# Design review: a minibinder against a Bacteroidota protein

The target is the type I restriction enzyme R protein N-terminal domain-containing protein from Bacteroidota.

Target sequence: MIAIDFLGNSLQLRKHEGKTQVYDTVRRKWIALTPEEHVRQYLLQYLINTLQYPPSLIAVEKQIKLGSLAKRFDIVVYNREEHSPWLLAECKAPDVDINNNTLNQLLQYHNSLQCRYWLLCNGREAFCADASDTANIKWLETLPAYNG

Starting binder sequence: MKELKKKILKEKEKFKKKFKGHDNKFDVSYFFAVINDFLKLLEEDDEDIIATLETFIEMFKSFERVFKKEGDEILYEFAKAIIKLLEKELKKRQ

Structure prediction before any mutation:
Amino acid sequence: MIAIDFLGNSLQLRKHEGKTQVYDTVRRKWIALTPEEHVRQYLLQYLINTLQYPPSLIAVEKQIKLGSLAKRFDIVVYNREEHSPWLLAECKAPDVDINNNTLNQLLQYHNSLQCRYWLLCNGREAFCADASDTANIKWLETLPAYNG
Amino acid sequence: MKELKKKILKEKEKFKKKFKGHDNKFDVSYFFAVINDFLKLLEEDDEDIIATLETFIEMFKSFERVFKKEGDEILYEFAKAIIKLLEKELKKRQ
């Protein structure tokens, strides 16, 4: 389990037309605020500001082809030279339990994607796997530095 | 909304005194980020505040369920107190 200190970051929030909204700096638009979206946006800012992942290589709510199927991932971080995923992340609301088994279910897509890092976060807990060796998935104690 | 902000800050100070030396089973930084974001929105005008109250009540109830399930009595009581304050304010406006 990885600890993420979210207090080092802030979000742009507003009240607008009967809604509470958060500004997504990657998609450059205001998004309706929900428990899951709030987690997603804080994770996004942590990756960008704290870990200094390059924002131009990040997509949010991006559909990725998996052979003949497609799956939408909450956050995709790309390799610099290829248009291939380097890290894939899924966010859940804080009251949704997550564990290594939950991340293993996400890793079932690894055979269709050669993505090195797989991240699951609910704001309270985070799990990250290094899947560079398919036979020996490694559970990380910290989020990886960007080296895509 | 200034009175609500004062009450939340008072509850936060009560919590800090009880929490001193308390070991958490998980990272609480996000829970406090949620509180800080709500307080920041209260510094603006009251337009659309009903939607903000509803949104943040939902968020705090999510944490209340977690803290109760994990048996964290100090955090549970703190979340419950915040929810009570927000629900009282929401009821005034309906």

The structures and binding effects described here, however plausible, are computed rather than measured.

## 1. Binder positions 26 and 66

The way I see it, methionine in place of Phe26 with glycine in place of Val66 is a predicted gain for binding over the starting design. On the binder's second helix, Phe26 rests only against target Arg124, whereas methionine also reaches Ile4, Phe6, Gly123, Glu125 and Ala126. On the third helix, glycine gives up most of valine's contact with target Asp95 and Arg124, while binder Ser62 gains a backbone-to-backbone hydrogen bond with that aspartate. Flexible hydrophobic packing and a closer helix approach may both contribute. This design becomes the current lead.

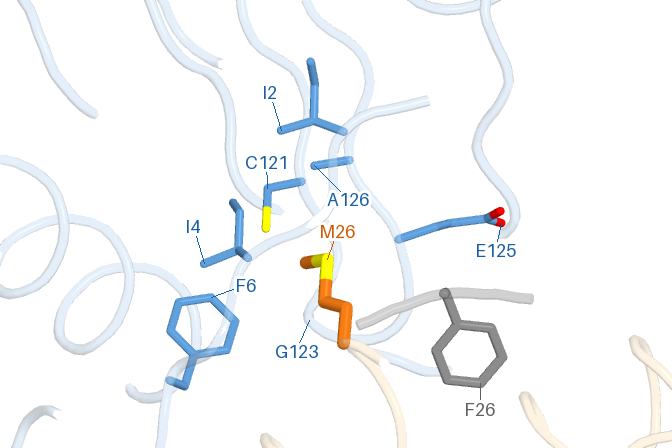
Methionine (orange) in place of Phe26 (gray, overlaid on the new pose), with target residues including Ile4, Phe6 and Ala126 in blue. Each close-up shows one of several predicted models, with close polar atoms joined by dashes; the text counts only contacts that most of the models share.

## 2. Binder positions 37 and 62

With histidine in place of Asp37 and tryptophan in place of Ser62, the modelled association seems to deteriorate. Histidine trades aspartate's hydrogen bonds to target His38 and Tyr42 for one to the Leu11 backbone. Tryptophan leaves target Asp95 for Leu33, Thr34, Pro35 and His38, and the binder shifts. Lost polar anchoring or added bulk could be responsible. The current lead stays.

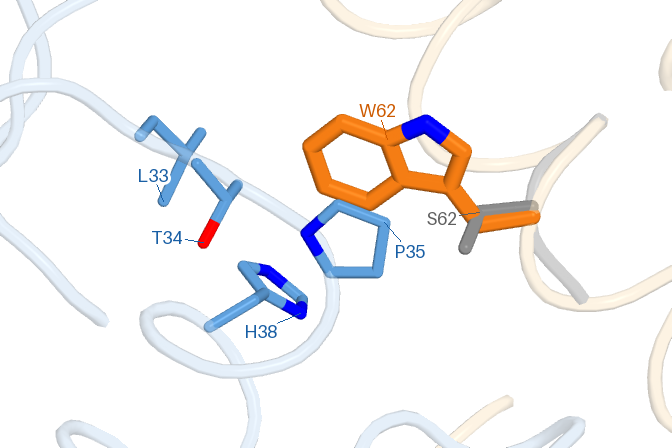
Tryptophan in place of Ser62, with the old binder overlaid on the new pose, near target Leu33, Thr34, Pro35 and His38.

## 3. Binder positions 55 and 66

The variant with aspartate in place of Thr55 and glutamate in place of Gly66 loses predicted affinity. Aspartate hydrogen-bonds to target Thr20 but lacks threonine's packing against Thr20 and Leu33. Glutamate forms a salt bridge with target Arg124, yet approaches the negative Asp97, and binder Ser62 loses its backbone-to-backbone bond. The new polar contacts apparently do not repay these costs, and neither substitution is kept.

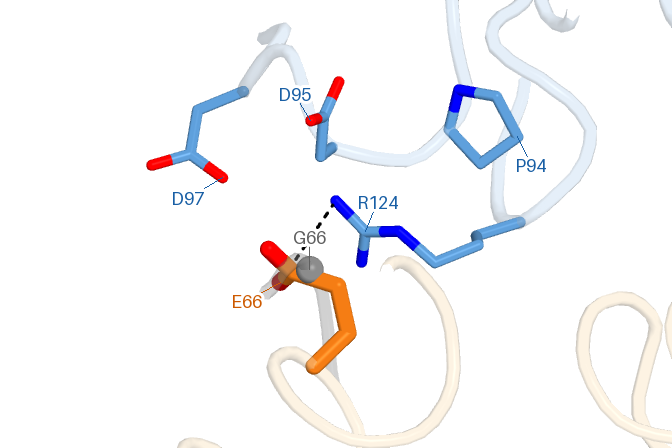
Glutamate in place of Gly66, beside target Pro94, Asp95, Asp97 and Arg124.

## 4. Binder positions 41 and 70

I read lysine in place of Leu41 with aspartate in place of Glu70 as a predicted loss for binding. Leucine, on the second helix, lies against target Leu13 and Arg14 and bonds through its backbone to Lys15. Lysine merely rests against target Lys15, and binder Asp37 loses its bond to target His38. Position 70 keeps the same charged neighbors, so suspicion falls on the lysine. The current lead stands.

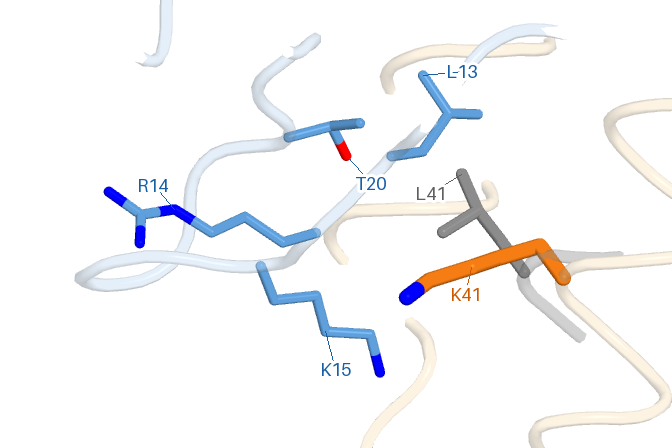
Lysine in place of Leu41, near target Leu13, Arg14, Lys15 and Thr20.

## 5. Binder positions 45 and 58

With glutamate in place of Asp45 and lysine in place of Glu58, the predicted association seems to hold. Loop position 45 loses its backbone hydrogen bond to target Lys15, but binder Glu44 supplies one and Asp46 adds a salt bridge, suggesting that the loop compensates. Position 58 only grazes target Pro35 with either charge. Neither substitution carries forward.

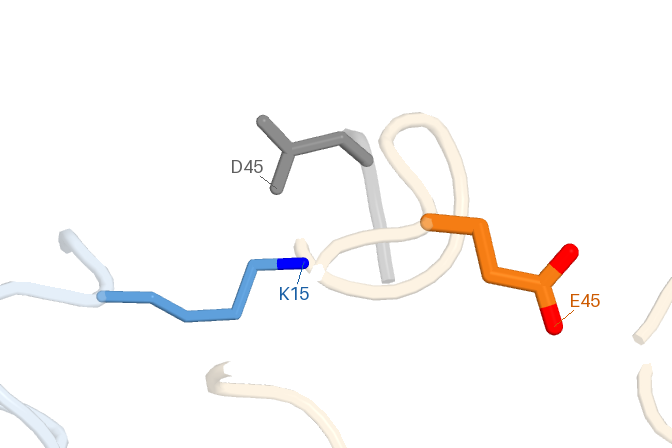
Glutamate in place of Asp45, beside target Lys15.

## 6. Binder positions 41 and 69

The variant with methionine in place of Leu41 and arginine in place of Lys69 keeps its predicted affinity. Methionine preserves leucine's contacts with target Leu13, Arg14 and Lys15, as befits a similar hydrophobic side chain. Arginine turns a marginal contact into a salt bridge with target Asp97 and a hydrogen bond to the Asp95 backbone, without evident benefit. The current lead is unchanged.

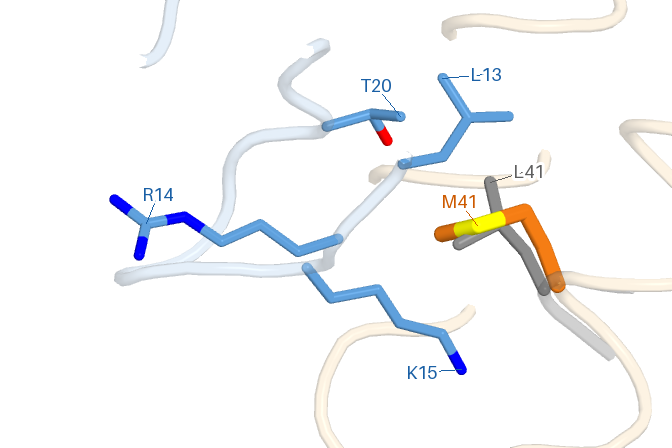
Methionine in place of Leu41, near target Leu13, Arg14, Lys15 and Thr20.

## 7. Binder positions 47 and 63

The way I see it, aspartate in place of Glu47 with glycine in place of Phe63 is a non-event for predicted binding. The loop aspartate gains a backbone hydrogen bond to target Lys15. Glycine surrenders most of the ring's contact with target Pro94, but binder Tyr30 now reaches that proline, losing its own contact with target Tyr42. These exchanges may cancel out, and the design is set aside.

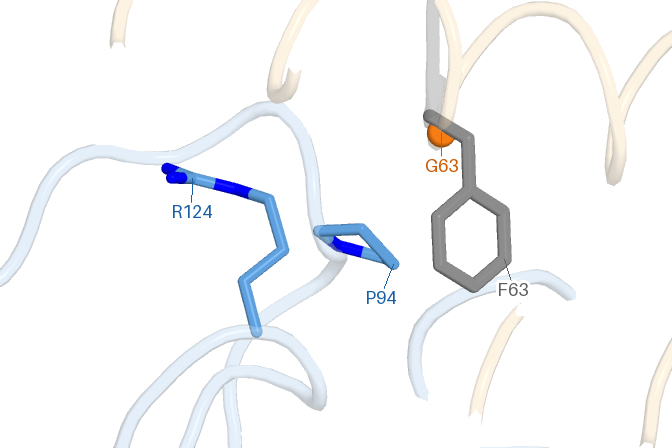
Glycine in place of Phe63, near target Pro94 and Arg124.

## 8. Binder positions 29 and 46

With glutamine in place of Ser29 and proline in place of Asp46, the computed association seems to hold. Glutamine lies against target Asp5 and Leu7 but lacks serine's hydrogen bond to the Phe6 backbone. Proline removes an already faint contact with target Lys15. A new bond from binder Thr55 to target Thr20 may help offset the losses. The current lead stays.

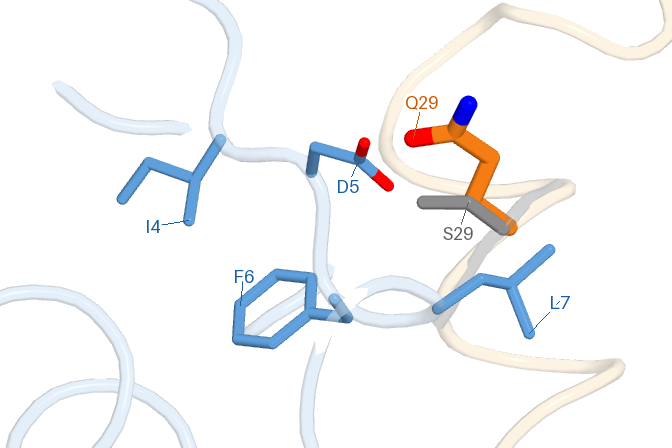
Glutamine in place of Ser29, alongside target Ile4, Asp5, Phe6 and Leu7.

## 9. Binder positions 32 and 47

The variant with threonine in place of Phe32 and alanine in place of Glu47 is expected to keep its affinity. Threonine settles against target Leu7, which phenylalanine only brushes. Alanine bonds to target Lys15 through its backbone, an interaction that needs no acidic side chain. Neither original side chain looks essential, and neither substitution is adopted.

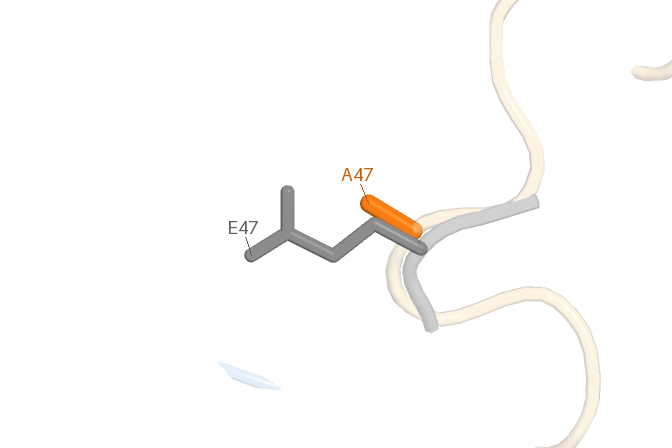
Alanine in place of Glu47, with no target residue near enough to be drawn.

## 10. Binder positions 30 and 58

To my eye, tryptophan in place of Tyr30 with isoleucine in place of Glu58 is a predicted loss for binding. Tyrosine sits among target Phe6, His38, Val39, Tyr42 and Gly123, hydrogen-bonding to His38 and the Val39 backbone. Tryptophan retains much of the packing but neither bond. Isoleucine increases contact with target Pro35, so the lost bonds seem the likelier cause, though they are not tested alone. The current lead stands.

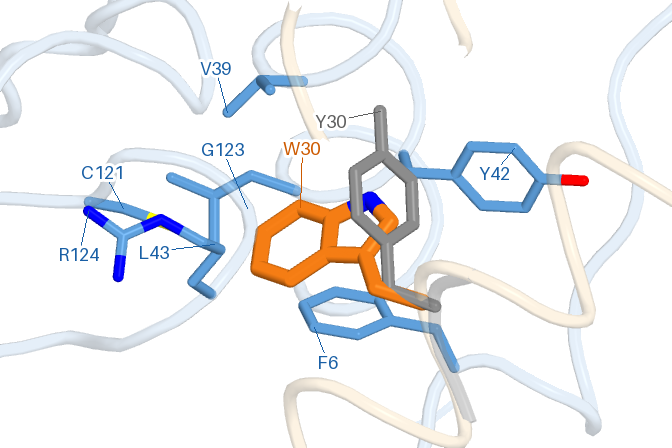
Tryptophan in place of Tyr30, among target residues including Phe6, Val39, Tyr42 and Cys121.

## 11. Binder positions 41 and 67

With tyrosine in place of Leu41 and tryptophan in place of Phe67, the predicted association seems to deteriorate. Tyrosine extends leucine's packing to target Lys15 and Thr20 and bonds to the Arg14 and Lys15 backbone. However, binder Asp45 and Thr52 lose their hydrogen bonds to target Lys15 and Thr20, so the ring may crowd its neighbors. Position 67 meets target Arg124 either way. Both substitutions are dropped.

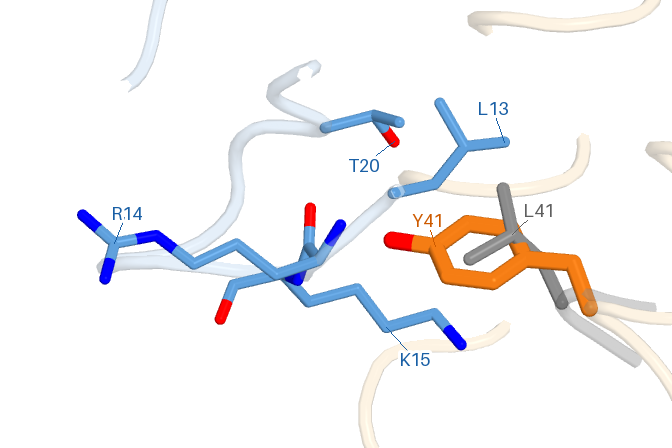
Tyrosine in place of Leu41, near target Leu13, Arg14, Lys15 and Thr20.

## 12. Binder positions 51 and 66

The variant with lysine in place of both Ala51 and Gly66 loses a great deal of predicted affinity. Position 51 still touches target Gly18. Binder Lys66 gains a salt bridge with target Asp97 but presses against the positive Arg124. Both charges at position 66 now accompany losses, suggesting that this mixed-charge patch repels either sign or has little room for a long side chain. The current lead stays.

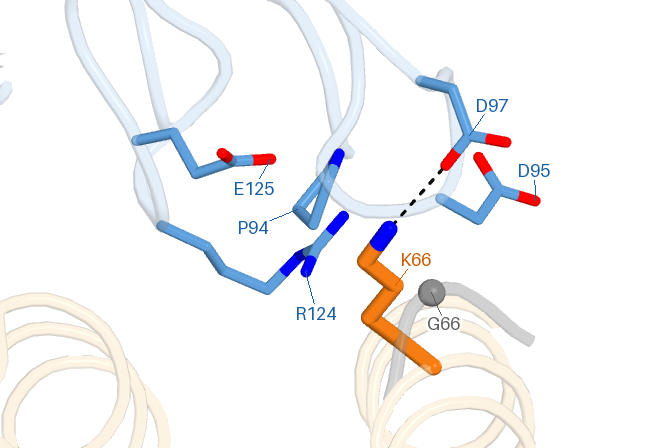
Lysine in place of Gly66, near target residues including Asp95, Asp97 and Arg124.

## 13. Binder positions 62 and 69

I see glutamine in place of Ser62 with arginine in place of Lys69 as a non-event for modelled binding. Glutamine contacts target Pro35, Pro94 and Asp95 without serine's hydrogen bonds. Arginine again engages target Asp97 and the Asp95 backbone, though close to the like-charged Arg124. Either it compensates, or serine's bonds are dispensable. Neither substitution is retained.

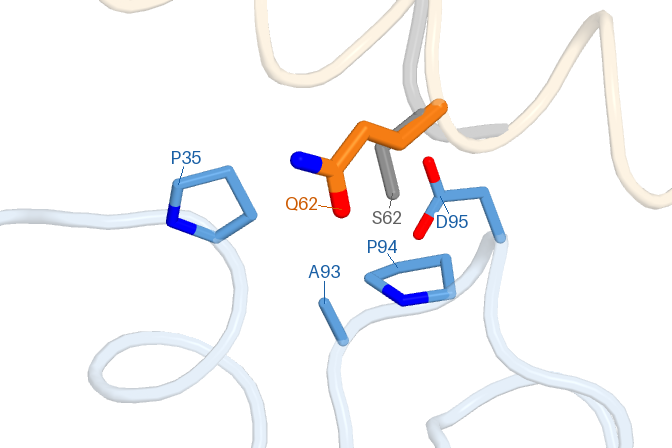
Glutamine in place of Ser62, beside target Pro35, Ala93, Pro94 and Asp95.

## 14. Binder positions 34 and 48

With isoleucine in place of Val34 and leucine in place of Asp48, the predicted association seems to hold. Isoleucine meets target His38 just as valine does. In the loop, leucine exchanges a hydrogen bond to the target's Gly18 backbone for packing against Lys15, apparently an even trade. The current lead is unchanged.

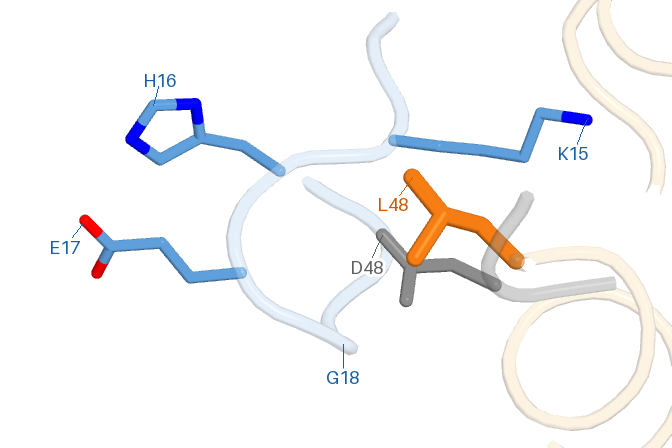
Leucine in place of Asp48, alongside target Lys15, His16, Glu17 and Gly18.

## 15. Binder positions 41 and 62

The variant with lysine in place of Leu41 and alanine in place of Ser62 suffers a large loss of predicted affinity. Lysine retains contact with target Leu13 but not Arg14, and binder positions 41 and 45 both lose backbone bonds to target Lys15. Alanine stays against target Asp95 without serine's hydrogen bonds. Weakening two separate patches may explain why this fares worse than design 4, which also carries Lys41. The current lead stands.

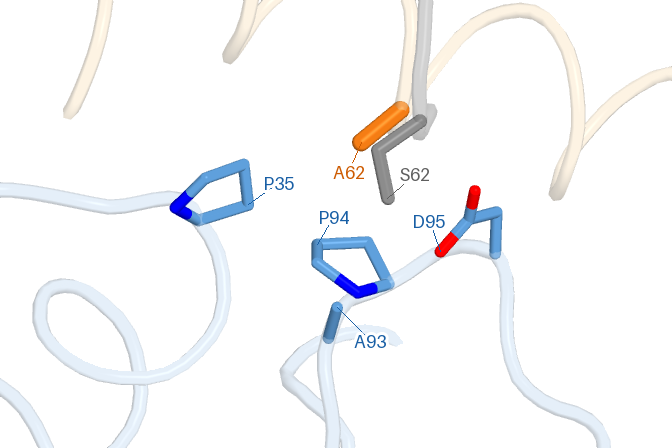
Alanine in place of Ser62, beside target Pro35, Ala93, Pro94 and Asp95.

## 16. Binder positions 23 and 32

The way I see it, leucine in place of both Asp23 and Phe32 is a predicted gain for binding. Binder Leu32 fits against target Leu7, which the ring only skims. Loop position 23, previously without a stable contact, now brushes target Asp5 and Leu7, and binder Asn24 gains contact with that aspartate. Threonine at 32 also reaches target Leu7 without a gain in design 9, so removing a negative charge near target Asp5 may matter, as may leucine's greater hydrophobicity. Both substitutions enter the current lead.

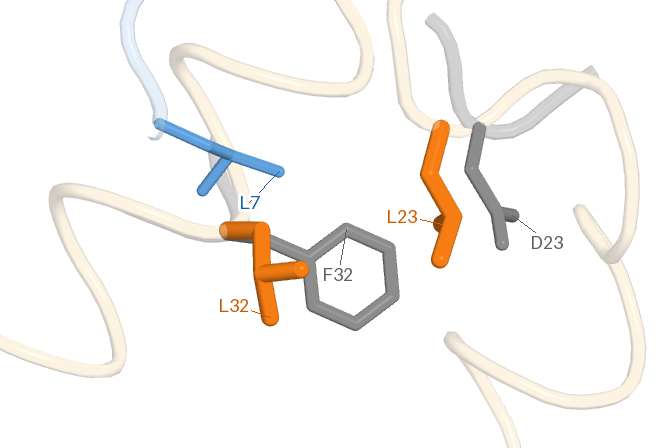
Leucine in place of both Phe32 and Asp23, with target Leu7.

## 17. Binder positions 24 and 63

With leucine in place of Asn24 and valine in place of Phe63, the modelled association seems to hold. Leucine keeps the contact with target Asp5, and valine the one with Pro94. As in design 7, binder Tyr30 gains target Pro94 and loses Tyr42, suggesting that it adjusts when position 63 shrinks. Neither substitution carries forward.

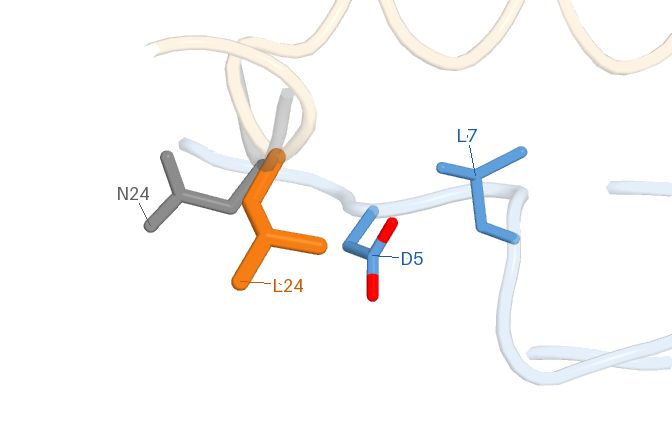
Leucine in place of Asn24, near target Asp5 and Leu7.

## 18. Binder positions 51 and 58

The variant with histidine in place of Ala51 and lysine in place of Glu58 keeps its predicted affinity. Alanine touches only target Gly18, whereas histidine also reaches Lys19 and hydrogen-bonds to Thr20. Lysine loosens the contact with target Pro35. The contacts do not clearly explain why the added bonds bring no gain. The current lead stays.

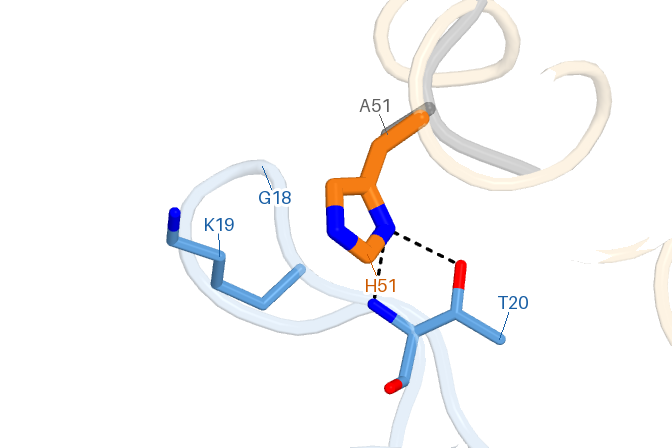
Histidine in place of Ala51, beside target Gly18, Lys19 and Thr20.

## The best design and what the target wants

Design 16 is the best overall and is predicted to bind far better than the starting binder, with a confidently modelled interface. It carries leucine in place of Asp23, methionine in place of Phe26, leucine in place of Phe32 and glycine in place of Val66.

Final binder sequence: MKELKKKILKEKEKFKKKFKGHLNKMDVSYFLAVINDFLKLLEEDDEDIIATLETFIEMFKSFERGFKKEGDEILYEFAKAIIKLLEKELKKRQ

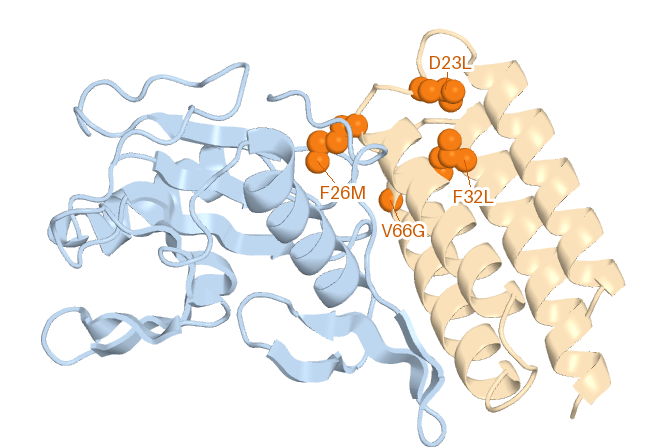
The final complex, with the target in pale blue, the binder in pale orange and side chains that differ from the start as orange spheres.

Because the substitutions come in pairs, preferences at single positions are inferences. On the binder's second helix, the predictions favor flexible, hydrophobic methionine at 26, reaching target Ile4, Phe6 and Gly123 through Ala126. They favor keeping binder Tyr30 and Asp37, which between them hydrogen-bond to target His38, Val39 and Tyr42. Position 41 suits leucine or methionine against target Leu13 and Arg14, and leucines at 23 and 32 together suit the surface around target Leu7.

On the third helix, the predictions favor threonine at 55 against target Thr20 and Leu33, a polar residue such as serine at 62 beside target Asp95, and glycine at 66 near target Asp97 and Arg124. Binder position 63 and the loop from 45 to 48 tolerate varied side chains.

The substitutions to avoid are those that accompany predicted losses, chiefly lysine or tyrosine at 41, long charged residues at 66, tryptophan at 30, tryptophan or alanine at 62, histidine at 37 and aspartate at 55. Added salt bridges bring no predicted gain in these designs. The predictions instead favor well-fitting nonpolar side chains that leave the hydrogen bonds around target His38 intact.